Target, a WKF domain-containing protein from Gryllus longicercus: MKTKKAENVDCDEKVKKRKKVKNVSVKNNVTIQLKSDTNKMRAEKYLMKWHEDRNHWKFEKTLQIWLIKHMFKSSQVSEETFQIFLEYMSASKGQVFQRIKDVCQNIVQSANQWTEQKEAGLSEEEITLKYPDLQQIHDEKYLRARRLLQSLDDTAIKT

Starting design, a 64-residue minibinder: SILYRIRKARELLALGQTPADRRIAKREYRELIKEFNKAPGYPEKDIKEFKALMKRLKKKFGIQ

Structure prediction before any mutation:
């Protein structure tokens, strides 16, 4: 079904869905936005089908990889989609599950290490100089990592 | 919306007491208060629930 493409792709950014491109710079921005919206829409449909229509769902590794790469940004993975993603990951088995857990544990560890240095009185510049490999974690990324770990641990506890 | 703020407050209450948990909870508490004070009228029941959650947050994280 193709006629709903504009509506589907406009899930958050209807302001740019009209294609009145007259400039190369504007055309490049519209093209990038359309590709991002397409992957976002496909990933949302992938999870919705898994959640509500499992008999017609099939595993798609490309969409799972996309979700793993973008799950920390609400502009890419909405709060509603993220809730389904947590259930999806909790139901998953295999090495990708453990790798995601490890990634989230490292995010939590990095954020806590950064916070400890700030509480010790170091400026951001001083922390960066002292720990050049330490990443400052945005609060949204931290919170989503915490929620994923909590969801996975809760599932593991329940037998 | 007020429902978003209620959901956010519940999410923060589920945190532990790590340094980052405390720092983020305190910052988000202040932002939620600012956004709530700017908001037009909400249903009274939702306001009551939000305020109760914020009181619990203040207590859990020792916010002044």
């Amino acid at each position: 079904m193709k006629t709903k493409k504009a509506e589907n792709v406009d899930c958050d950014e209807k302001v740019k869905k009209r294609k009145k491109v007259k400039n190369v710079s504007v055309k490049n921005n519209v093209t990038i936005q359309l590709k991002s919206d397409t992957n976002k829409m496909r990933a949302e449909k992938y999870l919705m089908k898994w959640h509500e229509d499992r008999n017609h769902w099939k595993f798609e590794k490309t969409l799972q990889i996309w979700l793993i790469k973008h799950m920390f940004k609400s502009s890419q993975v909405s709060e509603e989609t993220f809730q389904i993603f947590l259930e999806y990951m909790s139901a998953s088995k295999g090495q990708v599950f453990q790798r995601i857990k490890d990634v989230c544990q490292n995010i939590v560890q990095s954020a806590n290490q950064w916070t400890e240095q700030k509480e010790a009185g170091l400026s951001e510049e001083e922390i960066t100089l002292k720990y050049p490999d330490l990443q400052q974690i945005h609060d949204e990324k931290y919170l989503r990592a915490r929620r994923l770990l909590q969801s996975l641990d809760d599932t593991a506890i329940k037998t | 919306s007020i429902l978003y703020r209620i959901r956010k407050a519940r999410e923060l209450l589920a945190l532990g007491q790590t340094p980052a948990d405390r720092r983020i909870a305190k910052r988000e508490y202040r932002e939620l208060i600012k956004e709530f004070n700017k908001a037009p009228g909400y249903p009274e029941k939702d306001i009551k629930e939000f305020k109760a959650l914020m009181k619990r947050l203040k207590k859990k994280f020792g916010i002044q």

The site is a helical surface that includes the target's Asn112, Asp139, Tyr142, Leu143, Arg146 and Arg147. The binder meets it with helix 1, helix 2 and the loop between them. Below, residues numbered up to 64 are the binder's, and higher numbers are the target's. All structures and outcomes are computed predictions, not measurements. Each round modifies the parent, the best design so far.

## Round 1

What does Ala20Trp + Arg22Glu do to predicted affinity?

Result: It reduces it sharply, and no reliable pose emerges. Ala20 nestles against the target's Ala111, Asn112 and Tyr142, while Arg22 has no lasting contact. Tryptophan probably crowds that spot, though the charge reversal may contribute.

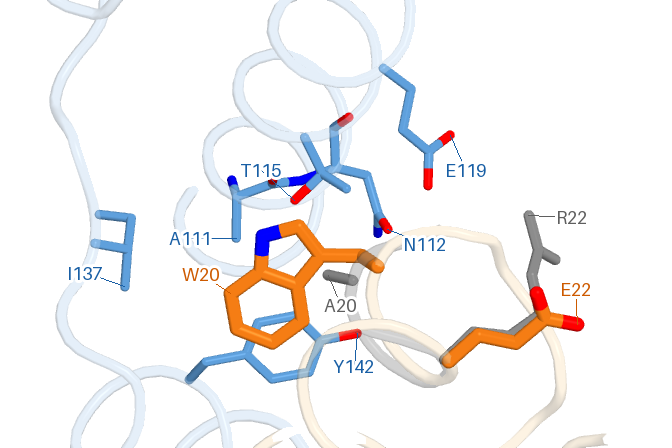
Ala20Trp + Arg22Glu overlaid on the parent's pose near Ala111, Asn112 and Tyr142, with old side chains gray, new ones orange and target residues blue. Throughout, dashed lines are the polar contacts of just the one model drawn; the text goes by what most predictions agree on, which may be fewer bonds.

## Round 2

With Lys8Arg + Glu28Gln, should we expect a better binder?

Result: Yes, and this becomes the parent. Lys8 only grazed the target's Leu143; arginine rests against it and forms a salt bridge with Glu140. Position 28, previously unengaged, now hydrogen-bonds to Asp139, plausibly because a neutral amide suits an acidic neighbor. Leu12 also reaches Leu143, while Arg23 loses its bridge to Asp139. Either swap could account for the gain.

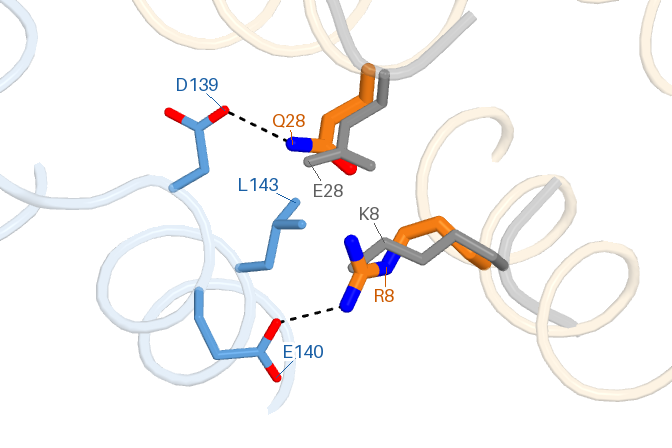
Lys8Arg + Glu28Gln with Asp139, Glu140 and Leu143.

## Round 3

True or false: Gly16Tyr + Arg27Leu changes predicted binding very little.

Result: False; it deteriorates greatly. Tyr16 leans on the target's Arg146, which the loop glycine merely brushed, but Leu27 cannot keep the salt bridge to Asp139. Arg23 picks up that bridge, while Arg8 loses Glu140 and Leu143. The lost charge, a less accommodating loop, or both may be responsible.

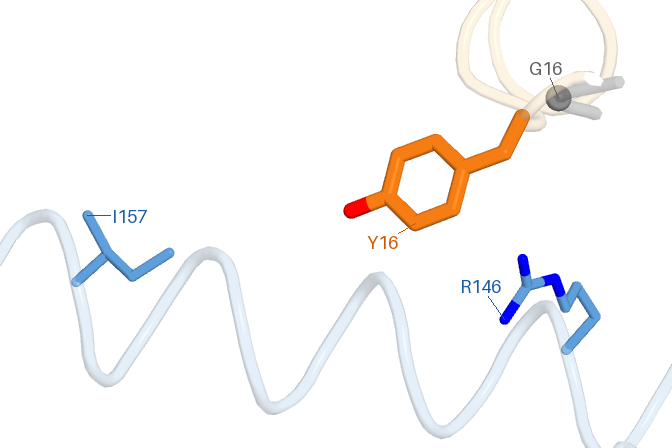
Gly16Tyr with Arg146 and Ile157.

## Round 4

How does Asp21Glu + Ile24Ser affect modelled affinity?

Result: It falls steeply, with no dependable pose. In helix 2, Asp21 hydrogen-bonds to the target's Tyr142 and pairs with Arg146, while Ile24 covers Asp139, Tyr142 and Leu143. Glutamate may be too long for that geometry, and serine offers little nonpolar surface.

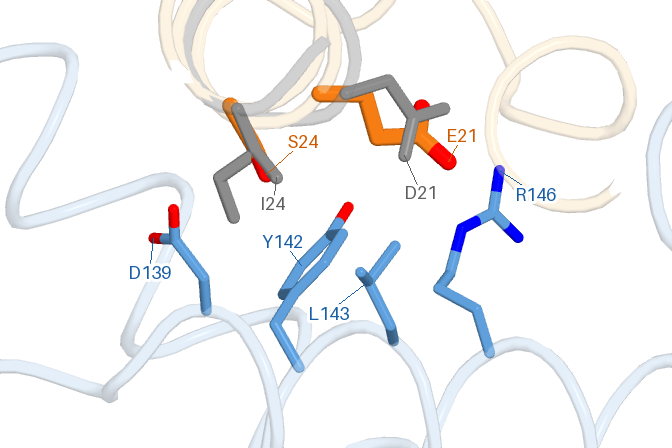
Asp21Glu + Ile24Ser overlaid on the parent's pose beside Asp139, Tyr142, Leu143 and Arg146.

## Round 5

Would Ala20Phe + Arg23Leu be expected to improve the binder?

Result: No, expect a decline. Phe20 keeps alanine's contacts, including the backbone hydrogen bond to the target's Asn112, so its bulk finds no new partner. Leu23 only skims Thr115, where arginine lay snugly, and Arg7 approaches the like-charged Arg147. Either swap may be costly.

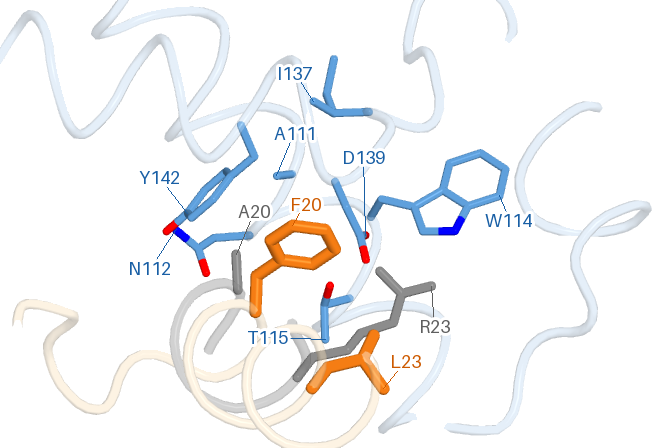
Ala20Phe + Arg23Leu with Ala111, Asn112, Thr115 and Tyr142.

## Round 6

True or false: Leu15Tyr + Asp21Leu leaves predicted binding much as it is.

Result: False; it worsens drastically, and the binder finds no convincing pose. Leu15 lies against the target's Leu143 and Arg146, where tyrosine may fit poorly. Leu21 can supply neither of aspartate's polar links to Tyr142 and Arg146.

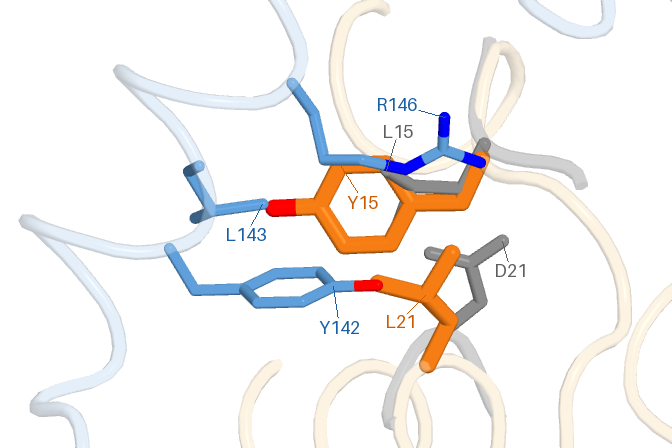
Leu15Tyr + Asp21Leu overlaid on the parent's pose near Tyr142, Leu143 and Arg146.

## Round 7

What happens to computed affinity with Tyr4Phe + Leu57Val?

Result: It rises, and both swaps carry forward into a new parent. Neither position, in helices 1 and 3, holds a contact with the target before or after, and Leu12 loses touch with Leu143. The contacts do not explain this gain.

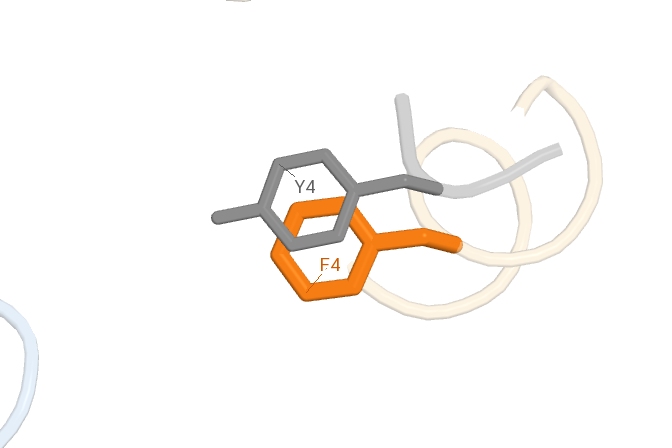
Tyr4Phe, with no target residue close enough to draw.

## Round 8

If we introduce Leu3Lys + Ile24Val, should we expect improvement?

Result: No, expect no meaningful change, so the parent stays. Position 3 remains off the interface. Valine, branched and nonpolar like isoleucine, still covers the target's Asp139, Tyr142 and Leu143.

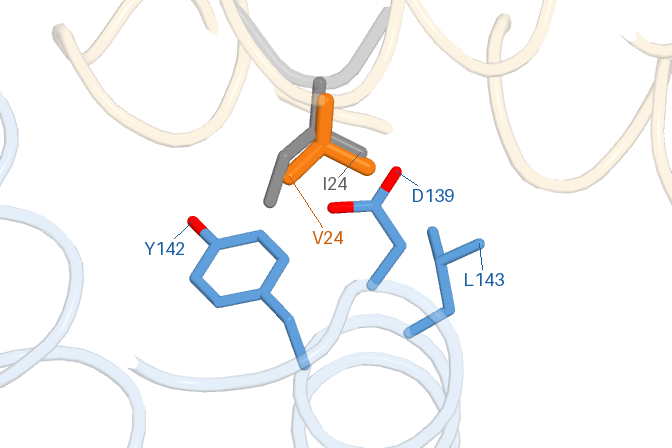
Ile24Val with Asp139, Tyr142 and Leu143.

## Round 9

True or false: Arg7Asn + Ile24Val hardly alters predicted binding.

Result: True. Val24 again preserves the packing. Asn7 gives up arginine's salt bridge to the target's Glu79 and its contact with Gln83, suggesting that these helix 1 interactions are dispensable.

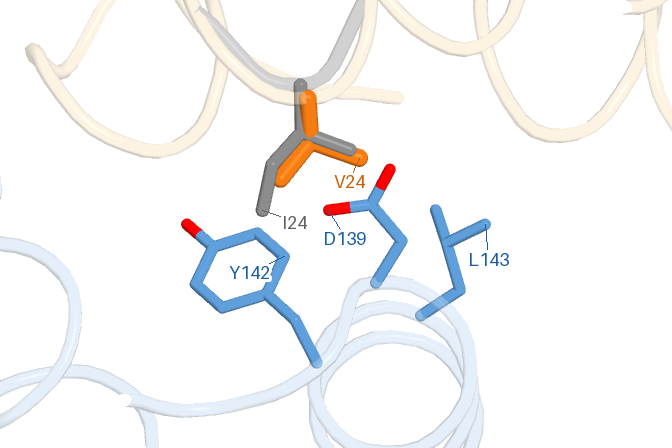
Ile24Val beside Asp139, Tyr142 and Leu143.

## Round 10

What does Glu11Met + Arg27His do to modelled affinity?

Result: It reduces it. Met11 still lies along the target's Arg147 and avoids glutamate's closeness to the acidic Glu79, but the salt bridge to Arg147 is gone. His27 offers Asp139 a hydrogen bond in place of a salt bridge. Losing these charge pairs probably outweighs Arg23's new contact with Trp114.

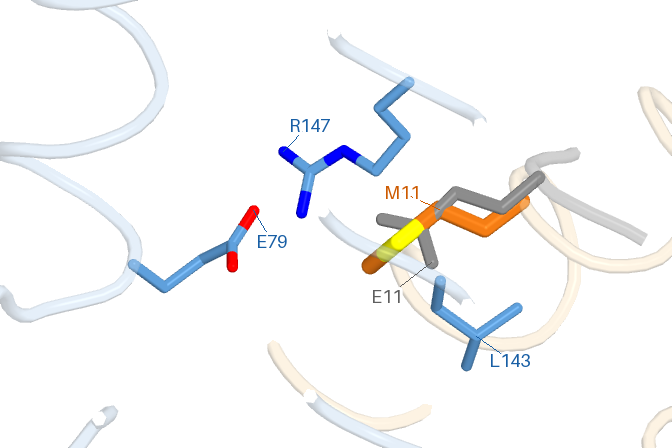
Glu11Met with Glu79, Leu143 and Arg147.

## Round 11

Should we expect Thr18Ser + Ile24Val to strengthen binding?

Result: No, the prediction is about level. Serine retains the loop's hydrogen bond to the target's Asn112, so threonine's methyl group seems unnecessary. Val24 keeps its neighbors, and Asp21 adds a backbone hydrogen bond to Tyr142 without evident benefit.

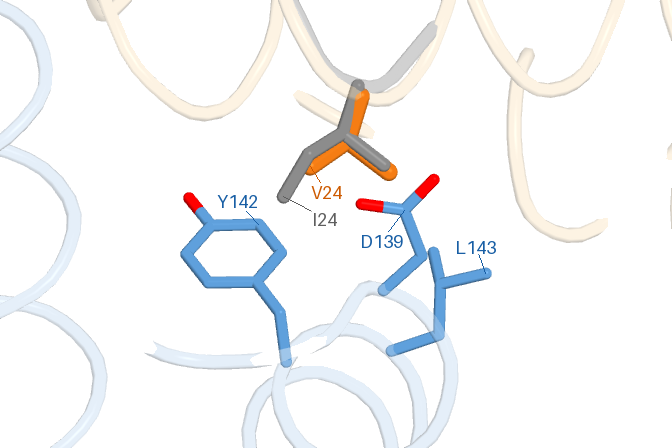
Ile24Val against Asp139, Tyr142 and Leu143.

## Round 12

True or false: Arg7Gln + Ile24Asn has little effect on predicted binding.

Result: False; it deteriorates severely. Asn24 leaves the target's Asp139, Tyr142 and Leu143, and Gln7 moves there from Glu79 and Gln83, implying a shifted pose. Thr18 and Gln28 lose their hydrogen bonds. Since round 9 tolerates losing Arg7, the polar residue at 24 is the likelier cause.

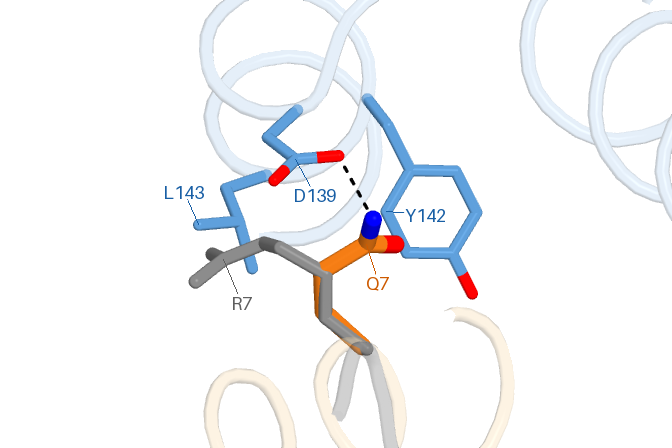
Arg7Gln near Asp139, Tyr142 and Leu143, with the parent overlaid on the new pose.

## Round 13

How does computed affinity respond to Glu11Lys + Arg27Thr?

Result: It drops a long way. Lys11 pairs with the target's Glu79 but puts positive charge beside Arg147, glutamate's former partner. Arg7 loses its own bridge to Glu79, and the short Thr27 no longer holds Asp139. The same charge pairs disappear as in round 10, now with likely repulsion from Arg147.

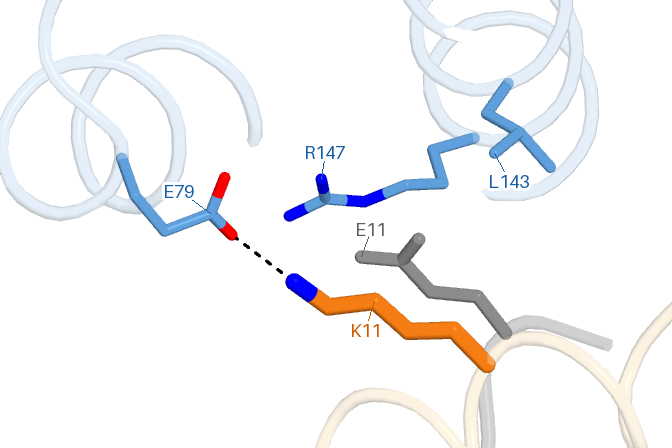
Glu11Lys with Glu79, Leu143 and Arg147.

## Round 14

With Ala14Ser + Gln28Glu, is a better binder expected?

Result: No, expect a large decline. Ser14, in helix 1, keeps the backbone hydrogen bond to the target's Gln150 and adds another through its side chain. Glu28 loses Asp139 and Leu143, although Arg23 regains its bridge to Asp139. Repulsion between Glu28 and Asp139 would fit round 2, but serine may share the cost.

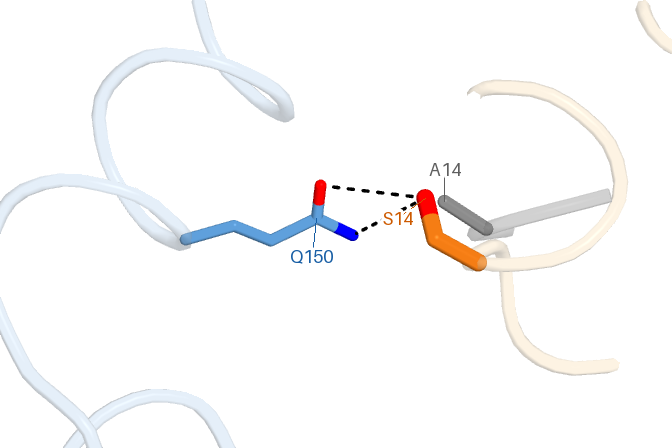
Ala14Ser with Gln150.

## Round 15

True or false: Arg7Leu + Leu15Asn barely changes modelled binding.

Result: False; it weakens. Leu7 lets go of the target's Glu79 and Gln83, a loss tolerated earlier. Asn15 stays against Arg146 but leaves Leu143, and Arg8 nears the like-charged Arg147. The missing leucine-to-leucine contact is a plausible explanation.

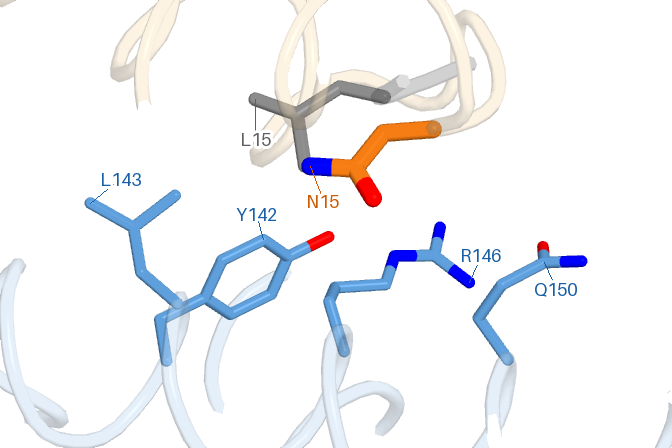
Leu15Asn with Tyr142, Leu143, Arg146 and Gln150.

## Round 16

What does Arg27Lys + Gln28Glu do to predicted affinity?

Result: It lowers it. Lys27 keeps the salt bridge to the target's Asp139, and Arg23 forms one too. Glu28 still touches Leu143 but cannot donate glutamine's hydrogen bond to Asp139. This again points to acid being unwelcome at 28, though lysine's effect is not isolated.

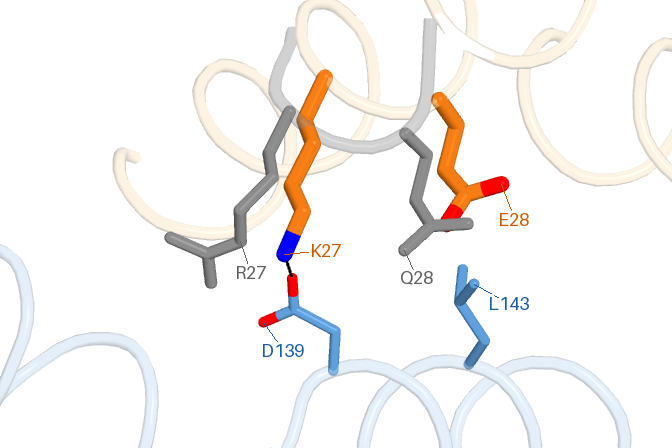
Arg27Lys + Gln28Glu with Asp139 and Leu143.

## Round 17

If we introduce Thr18Phe + Ala20Phe, should we expect improvement?

Result: No, expect a steep decline. Phe18 spreads over the target's Val108, Asn112 and Arg146 but forfeits the hydroxyl's bond to Asn112. Phe20 keeps its backbone bond to Asn112 while losing the packing there, and Pro19 leaves Glu116. The rings probably crowd this end of helix 2.

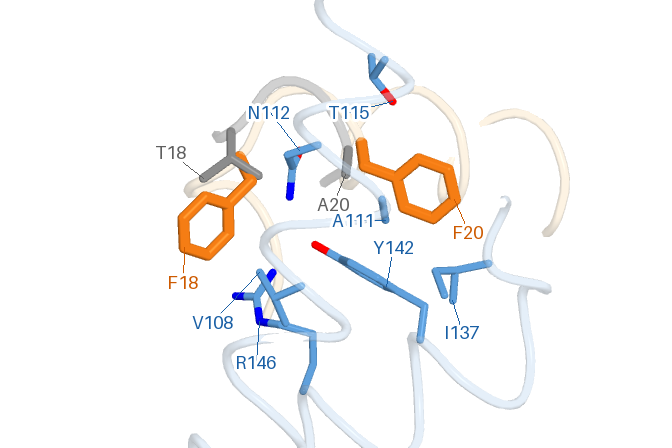
Thr18Phe + Ala20Phe with Val108, Ala111, Asn112, Tyr142 and Arg146.

## What the target wants

The best design comes from round 7. It carries Tyr4Phe + Lys8Arg + Glu28Gln + Leu57Val and is predicted to bind far better than the start, with a confidently modelled interface.

Final sequence: SILFRIRRARELLALGQTPADRRIAKRQYRELIKEFNKAPGYPEKDIKEFKALMKRVKKKFGIQ

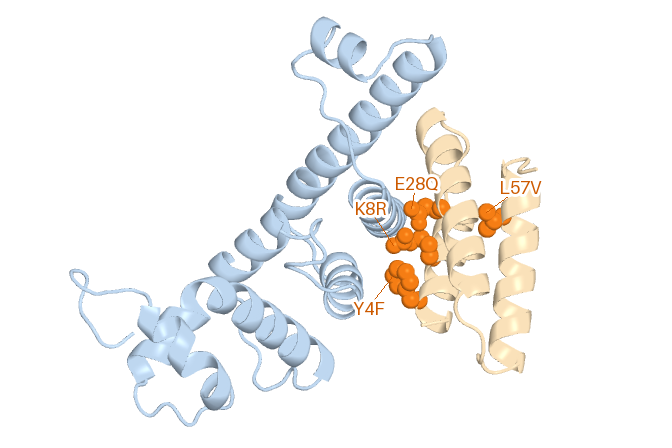
The final complex, with the target pale blue, the binder pale orange and side chains that differ from the start as orange spheres.

Because the swaps come in pairs, preferences at single positions are inferences. The predictions favor nonpolar cover for the target's Tyr142 and Leu143 region, with leucine at binder position 15 and isoleucine or valine at 24. Near Asn112, they favor a small hydroxyl side chain at 18 and alanine at 20.

Around that center, they favor matched charges: Glu11 for the target's Arg147, Asp21 for Arg146 and Tyr142, and Arg27 with neutral Gln28 for Asp139. Arg8 beside Leu143 and Arg23 beside Thr115 are worth keeping, as are Phe4 and Val57, whose joint benefit is unexplained. Positions 3 and 7 appear more forgiving.

The predictions argue against aromatic bulk at 15, 16, 18 and 20, polar residues at 15 and 24, an acid at 28, and losing the charges at 11, 21 and 27.